# A minibinder at the aromatic loop of a DUF2147 protein

A loop phenylalanine, the second of an adjacent pair, is the landmark of this site on a DUF2147 domain-containing protein from Flavobacteriaceae. The strands nearby add tyrosines, lysines and an isoleucine. All structures and binding effects here come from computation, not from measurement.

Target sequence: MNSKVLMPFVCLLFFVQAYAQQGTIFGKWKTIDDETGEAKSTVEIYKKGDAVYGKVVAITDVTRQDEVCNKCEGNEKNTPVIGLDIIKNLKEDDGEYKGGTIFDPEKGKKYTAKIWLDEEDASILHVRGYIAFFYRTQDWIRIE

Starting binder, 86 residues: MLEELKKLIEKADKVDAEKDFEEFVKVLREIGEMSAKIANKNFGFDTGSPENRKEREAFIKKQAGEPKEEAMKTLNGVLEELEKFQ

Structure prediction before any mutation:
């Protein structure tokens, strides 16, 4: 019965093709509030020099499209939330991106940040913020 | 609550951690508890969650086992983060 040998070979070819489609952290992500489960915005993660940044490119609430960051400081105060870099200065370290910050424009709070792709599902981005030794994690969902 | 945390860190600095280890650990626990209250109230973190309670206990244990100079550097870093609007 030669069909058994053919079946394993075909499966190997599919696995090779699946690996070639492995995801990246770069791209657009729907942010999900970990307390409410609500989609809040779209963030684009991109490289700027040797660092990783994340920019708000859309706000889910159609009534808040012109929102400004009144809780930002410095030159970002009262600038539009759409276009704002809320993730700054992450560096890659063994599959994780850390050493930078994430900013919550609604609360006006900045946190040390770490982000990484889910090991089994590249459409899920884990986004973790710290204050001191406490953390909270959100899962952001890739936009197709 | 930040003023109270600052006083607790100053108290920890005055304890002889080698002679009065039990007192040093007690002050570390008070610092951890106050830090959790501040993180919850001012930053909205669920510091009562099982994960964050575990992190608090791990933090206390680590600082109790470090040389005091390193522990104090870490404790002042905690105060700085909780004070700053970042």
């Amino acid at each position: 019965m030669n069909s058994k040998v053919l079946m394993p070979f075909v499966c190997l070819l599919f696995f090779v093709q699946a690996y070639a489609q492995q995801g990246t952290i770069f791209g657009k992500w729907k942010t999900i509030d970990d307390e409410t489960g609500e989609a809040k915005s779209t963030v684009e993660i991109y490289k700027k020099g040797d660092a990783v940044y994340g920019k708000v490119v859309a706000i889910t609430d159609v009534t808040r499209q012109d929102e400004v960051c009144n809780k930002c400081e410095g030159n970002e105060k009262n600038t539009p939330v759409i276009g704002l870099d809320i993730i700054k200065n992450l560096k890659e370290d063994d599959g994780e991106y850390k050493g930078g910050t994430i900013f919550d424009p609604e609360k006006g709070k900045k946190y040390t940040a770490k982000i990484w792709l889910d090991e089994e599902d590249a459409s899920i981005l884990h986004v973790r913020g710290y204050i001191a030794f406490f953390y909270r994690t959100q899962d952001w969902i890739r936009i197709e | 609550m930040l003023e109270e945390l600052k006083k607790l860190i100053e108290k920890a600095d005055k304890v002889d951690a080698e002679k009065d280890f039990e007192e040093f650990v007690k002050v570390l626990r008070e610092i951890g508890e106050m830090s959790a209250k501040i993180a919850n109230k001012n930053f909205g973190f669920d510091t009562g969650s099982p994960e964050n309670r575990k992190e608090r206990e791990a933090f206390i244990k680590k600082q109790a086992g470090e040389p005091k100079e390193e522990a104090m550097k870490t404790l002042n870093g905690v105060l700085e983060e909780l004070e700053k609007f970042q």

The target's loop comprises Ala132, Phe133 and Phe134, flanked by strand residues Ile131 and Tyr135. Another strand runs from Lys109 through Thr112. Each round makes one or two swaps in the binder and compares the result with the reference, the best design so far.

## The strand edge and the loop backbone

Round 1 tests F85R in binder helix 4, where Phe85 rests against target Lys109. The swap is predicted to stabilize the complex and enters the reference. Arg85 hydrogen bonds to the backbone of target Lys110 and lies against Lys110, Tyr111 and Ile131. A long side chain with a polar tip probably suits this strand because it can both cover nonpolar surface and pair with the backbone.

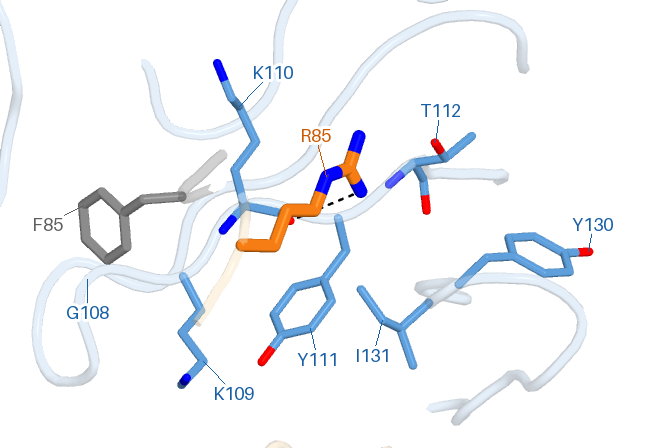
F85R, with the old side chain in gray, the new one in orange and target residues, including Lys109, Lys110, Tyr111 and Ile131, in blue. Each close-up shows one of several predicted models, with close polar atoms joined by dashes; only those that persist from model to model count as bonds in the text.

Round 2 makes E55S in helix 3, replacing a glutamate that touches target Tyr135. The variant is superior by the score and becomes the reference. Ser55 hydrogen bonds to the backbone of target Phe133, and binder Arg56 gains contact with target Phe134. The short polar side chain may let the helix settle closer to the loop.

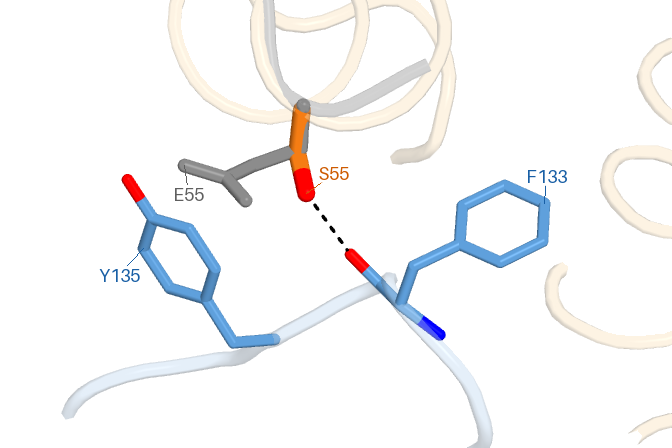
E55S beside target Phe133 and Tyr135.

## Around the paired phenylalanines

Round 3 tries A39D in helix 2, where Ala39 sits against target Phe134. This is predicted to destabilize the complex severely, so alanine stays. The variant cannot be placed reliably on the target, leaving its contacts unknown. A likely cause is the cost of burying a larger, charged group against a nonpolar ring.

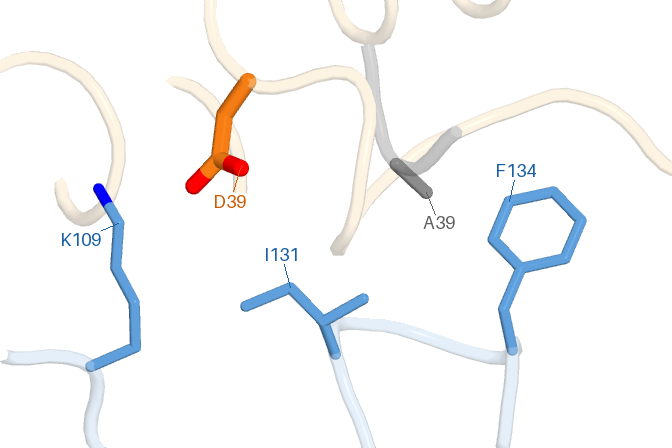
A39D overlaid on the reference pose, near target Lys109, Ile131 and Phe134.

In round 4 the swap is V78Q, at a helix 4 valine that touches target Ala132 and Phe133. By the score the variant is inferior, and it is dropped. Gln78 keeps only the Ala132 contact, while binder Glu81 and Leu82 both lose touch with target Ile131. Compact, nonpolar valine seems to fit the loop better and to help seat the rest of its helix.

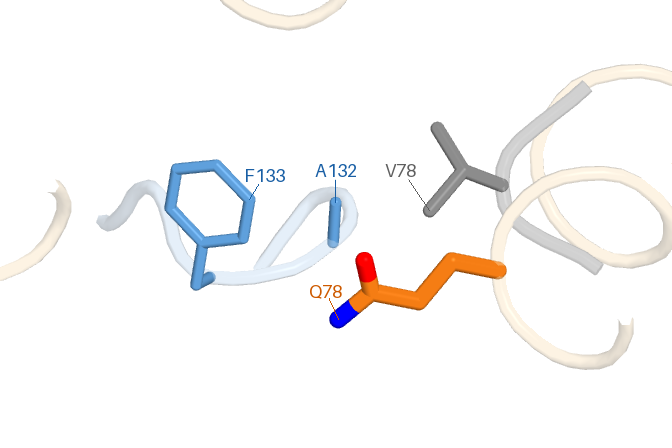
V78Q next to target Ala132 and Phe133.

Round 5 applies S55I to the serine that bonds to the backbone of target Phe133. The result is far inferior by the score, and Ser55 remains. Ile55 touches target Phe133 and Tyr135, but its side chain cannot hydrogen bond. Binder Asn52 also loses its bond to the backbone of target Tyr135, and a new bond from binder Glu51 to that tyrosine does not compensate. With serine ahead of both glutamate and isoleucine, the position appears to favor a small hydrogen bond donor.

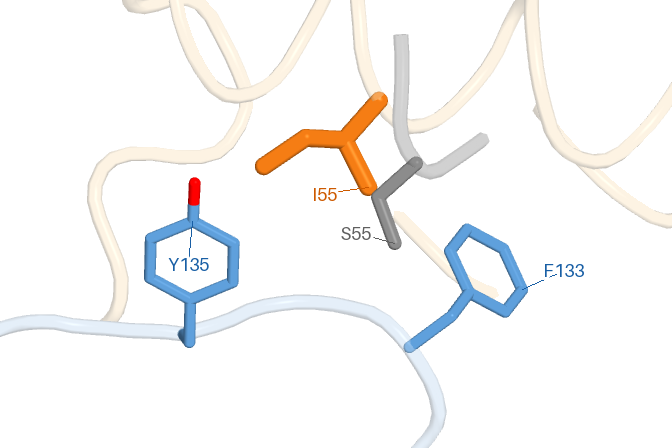
S55I with target Phe133 and Tyr135.

Round 6 combines N52S and F59V in helix 3. Binder Asn52 touches target Phe134 and bonds to the Tyr135 backbone, while binder Phe59 leans on target Phe133. Together the swaps are predicted to destabilize the complex greatly, and neither is kept. No dependable bound arrangement emerges. Serine may be too short to reach the backbone, and valine too small to cover the ring, but the two effects cannot be separated.

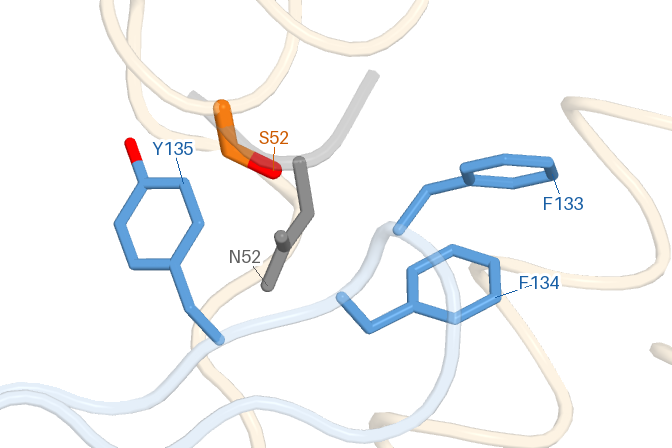
N52S near target Phe133, Phe134 and Tyr135.

Round 7 pairs S35L with N52R. Ser35, in helix 2, touches target Phe133, and Asn52 has the contacts just described. This variant is far inferior by the score and is set aside. Its position on the target is uncertain. Both new side chains are larger and could crowd the loop, and arginine is unlikely to reproduce the geometry of a short amide. Either swap could be responsible.

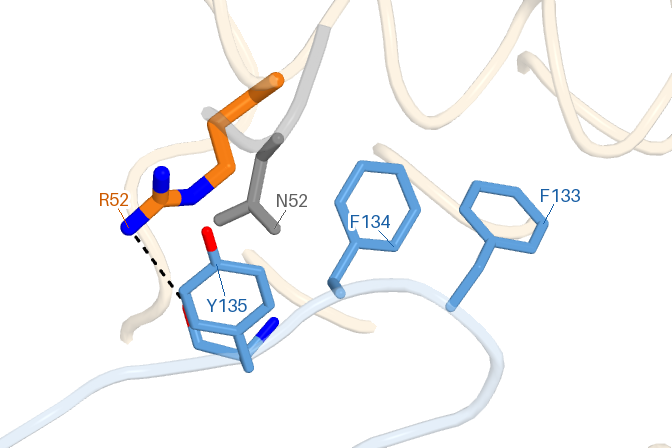
N52R alongside target Phe133, Phe134 and Tyr135.

## Beside target Tyr111 and Ile131

Round 8 tests R85Q. In the current reference, Arg85 touches target Lys110, Tyr111 and Ile131, and hydrogen bonds to Thr112, to the Lys110 backbone and, through its own backbone, to Lys109. The two designs are about level by the score, so arginine stays. Gln85 retains the bonds to target Lys109 and Lys110 and the contact with Ile131. This suggests that a polar group able to reach the strand backbone matters more than positive charge.

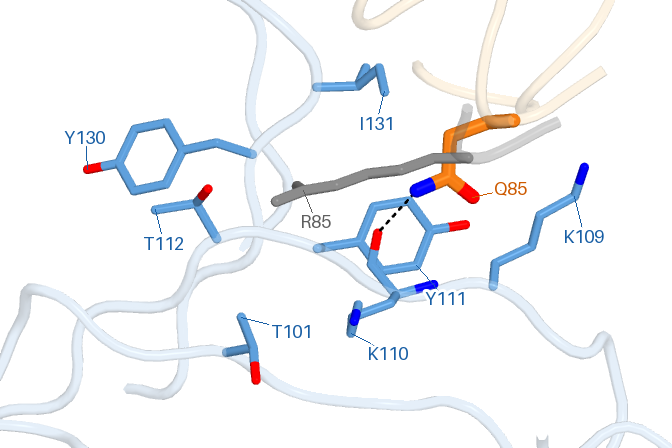
R85Q by the target strand from Lys109 to Thr112, with Ile131.

Round 9 makes F45I and L82F together. Phe45, in a binder loop, spreads across target Tyr111, Gly129, Tyr130, Ile131, Phe134, Tyr135 and Arg136. Leu82, in helix 4, touches target Ile131. The pair is predicted to stabilize the complex, and both swaps join the reference. Ile45 touches only target Tyr135, Phe82 reaches target Ala132 as well as Ile131, and the backbone of binder Phe43 gains a hydrogen bond to target Tyr111. Less bulk at 45 may allow that bond, or the ring at 82 may cover the target better. Neither swap can be credited alone.

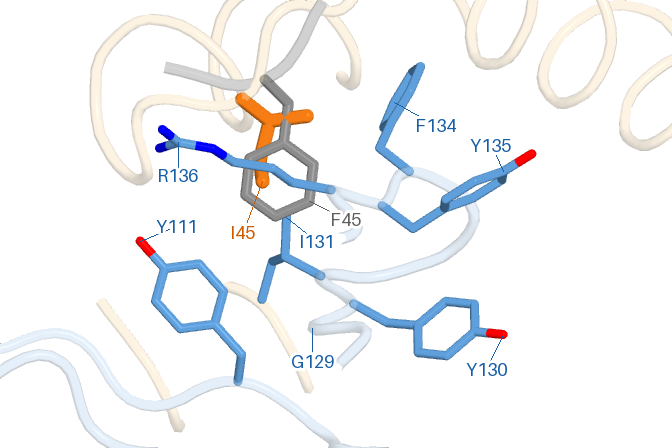
F45I among target Tyr111, Ile131, Phe134, Tyr135 and Arg136.

Round 10 brings E81F to helix 4, where Glu81 touches target Ile131 and hydrogen bonds to the Ala132 backbone. A large destabilization of the complex is predicted, and glutamate is retained. Phe81 touches both target residues but makes no such bond. Other contacts disappear too: binder Phe43 with target Tyr111, binder Val78 with target Ala132, and the packing of binder Arg85 against target Lys110. The ring probably removes a polar anchor and displaces its neighbors.

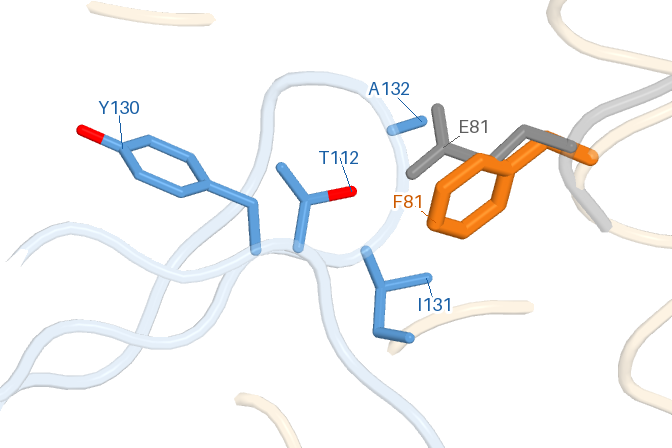
E81F near target Tyr130, Ile131 and Ala132.

Round 11 tries R85L. Arg85 now bonds to target Thr112 and the Lys110 backbone while lying against Lys110, Tyr111 and Ile131. Leucine proves far inferior by the score and is not carried forward. It still touches target Lys110 and Ile131, but the hydrogen bonds and the Tyr111 contact are gone. Given that glutamine is tolerated, lost hydrogen bonding is a likelier explanation than lost charge.

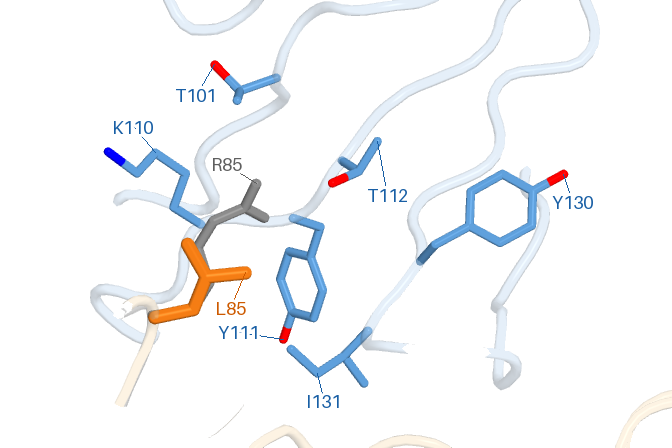
R85L with target Lys110, Tyr111, Thr112 and Ile131.

In round 12, I45L changes the binder loop residue that touches only target Tyr135. Predicted stability is essentially unchanged, and the reference keeps isoleucine. Leu45 adds contacts with target Ile131 and Phe134 without any evident benefit. Either aliphatic shape seems adequate here.

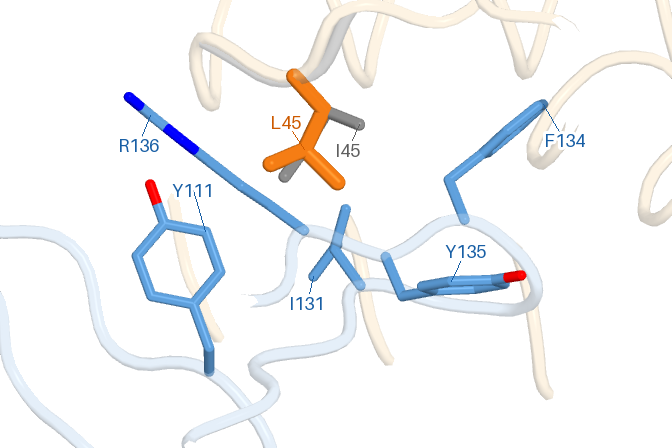
I45L beside target Ile131, Phe134 and Tyr135.

Round 13 makes F43I in helix 2. Phe43 lies against target Lys109, Tyr111 and Ile131, and its backbone bonds to Tyr111. The swap is predicted to destabilize the complex strongly, so phenylalanine stays. Ile43 still touches target Tyr111 and Ile131 but loses Lys109 and the hydrogen bond. Binder Ile45, Glu81 and Arg85 also part from target Tyr135, Ile131 and Tyr111, respectively. The broad ring appears to span this patch and support the surrounding contacts as a shorter, branched side chain cannot.

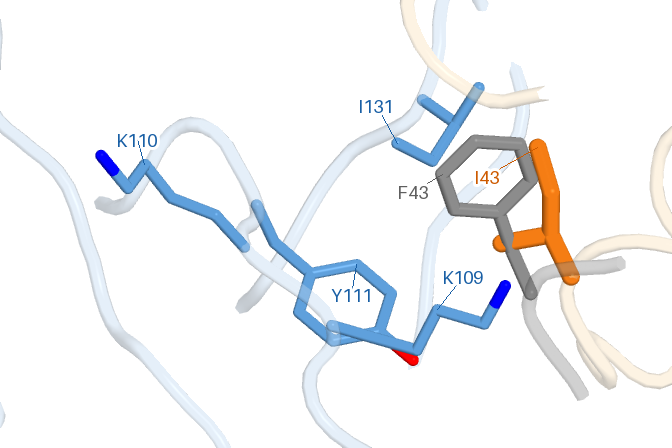
F43I facing target Lys109, Tyr111 and Ile131.

## Binder helix 3 and its neighboring helices

Round 14 tests A58E at a helix 3 alanine with no persistent contact to the target. The variant is comparable by the score, and the reference is unchanged. Glu58 likewise finds no lasting partner on the target, which probably explains why its charge is tolerated. Binder Arg85 loses its bond to the backbone of target Lys110 in this model, a caution against attributing too much to that one bond.

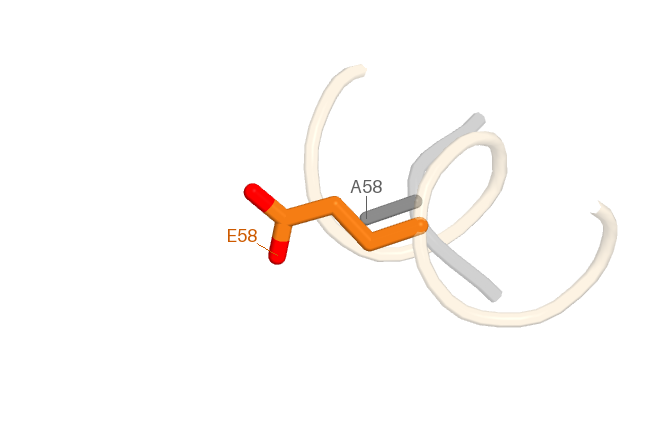
A58E, with no target residue near enough to be drawn.

Round 15 combines A36L and N52H. Binder Ala36, in helix 2, and Asn52 both touch target Phe134, and Asn52 bonds to the backbone of target Tyr135. By the score the pair is far inferior, and it is discarded. The modelled placement is too uncertain to give contacts. Added bulk around target Phe134 and loss of the backbone bond are both plausible causes, but neither swap is tested alone.

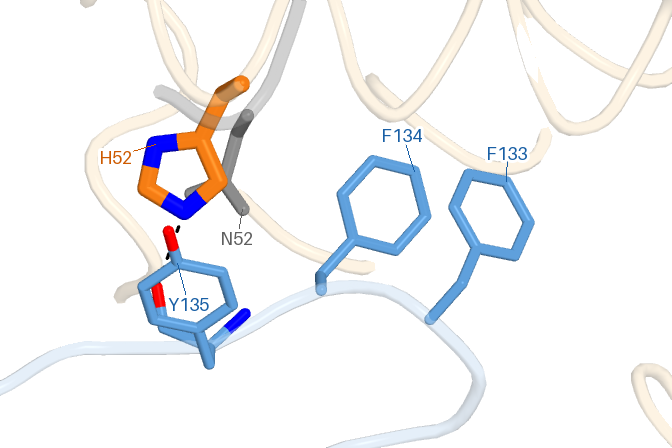
N52H next to target Phe133, Phe134 and Tyr135.

Round 16 applies R85Y to the arginine that touches target Lys110, Tyr111 and Ile131 and bonds to Thr112 and the Lys110 backbone. Tyrosine is predicted to destabilize the complex, and Arg85 remains. Tyr85 touches target Lys110 and Ile131 without hydrogen bonding. Its rigid ring presumably cannot place a polar group where flexible arginine and glutamine can.

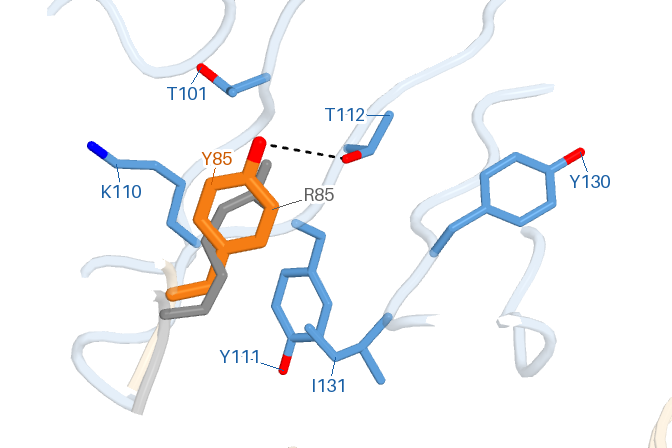
R85Y by target Lys110, Tyr111, Thr112 and Ile131.

## The whole interface

The best design is the reference from round 9, carrying F45I, E55S, L82F and F85R. It is far superior to the start by the score, and its interface is predicted with confidence.

Final binder: MLEELKKLIEKADKVDAEKDFEEFVKVLREIGEMSAKIANKNFGIDTGSPENRKSREAFIKKQAGEPKEEAMKTLNGVLEEFEKRQ

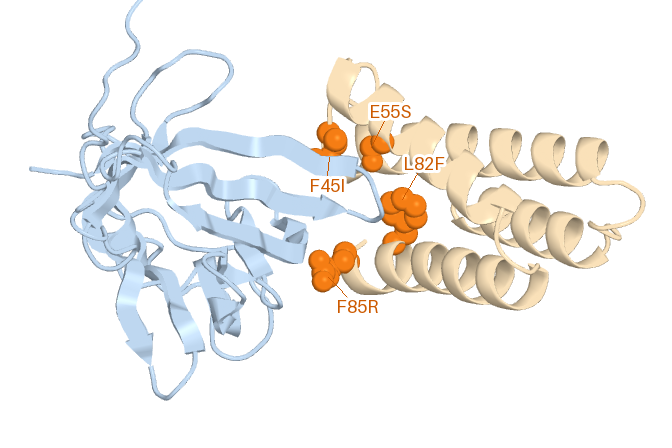
The final complex, with the target in pale blue, the binder in pale orange and the side chains that differ from the start as orange spheres.

The predictions favor a close fit around target Phe133 and Phe134, with small binder residues at 35, 36 and 39, a ring at 59 and compact, nonpolar Val78. Along the target backbone they favor polar partners: Asn52, small Ser55, Glu81 and a flexible donor, arginine or glutamine, at 85. The evidence for 35, 36, 52 and 59 comes only from paired swaps.

Over target Tyr111 and Ile131, the predictions favor binder Phe43, accompanied by isoleucine or leucine at 45 in combination with Phe82. They argue against an acidic residue at 39, a long polar one at 78, extra bulk around the target's paired rings, and hydrophobic replacements at 55, 81 or 85.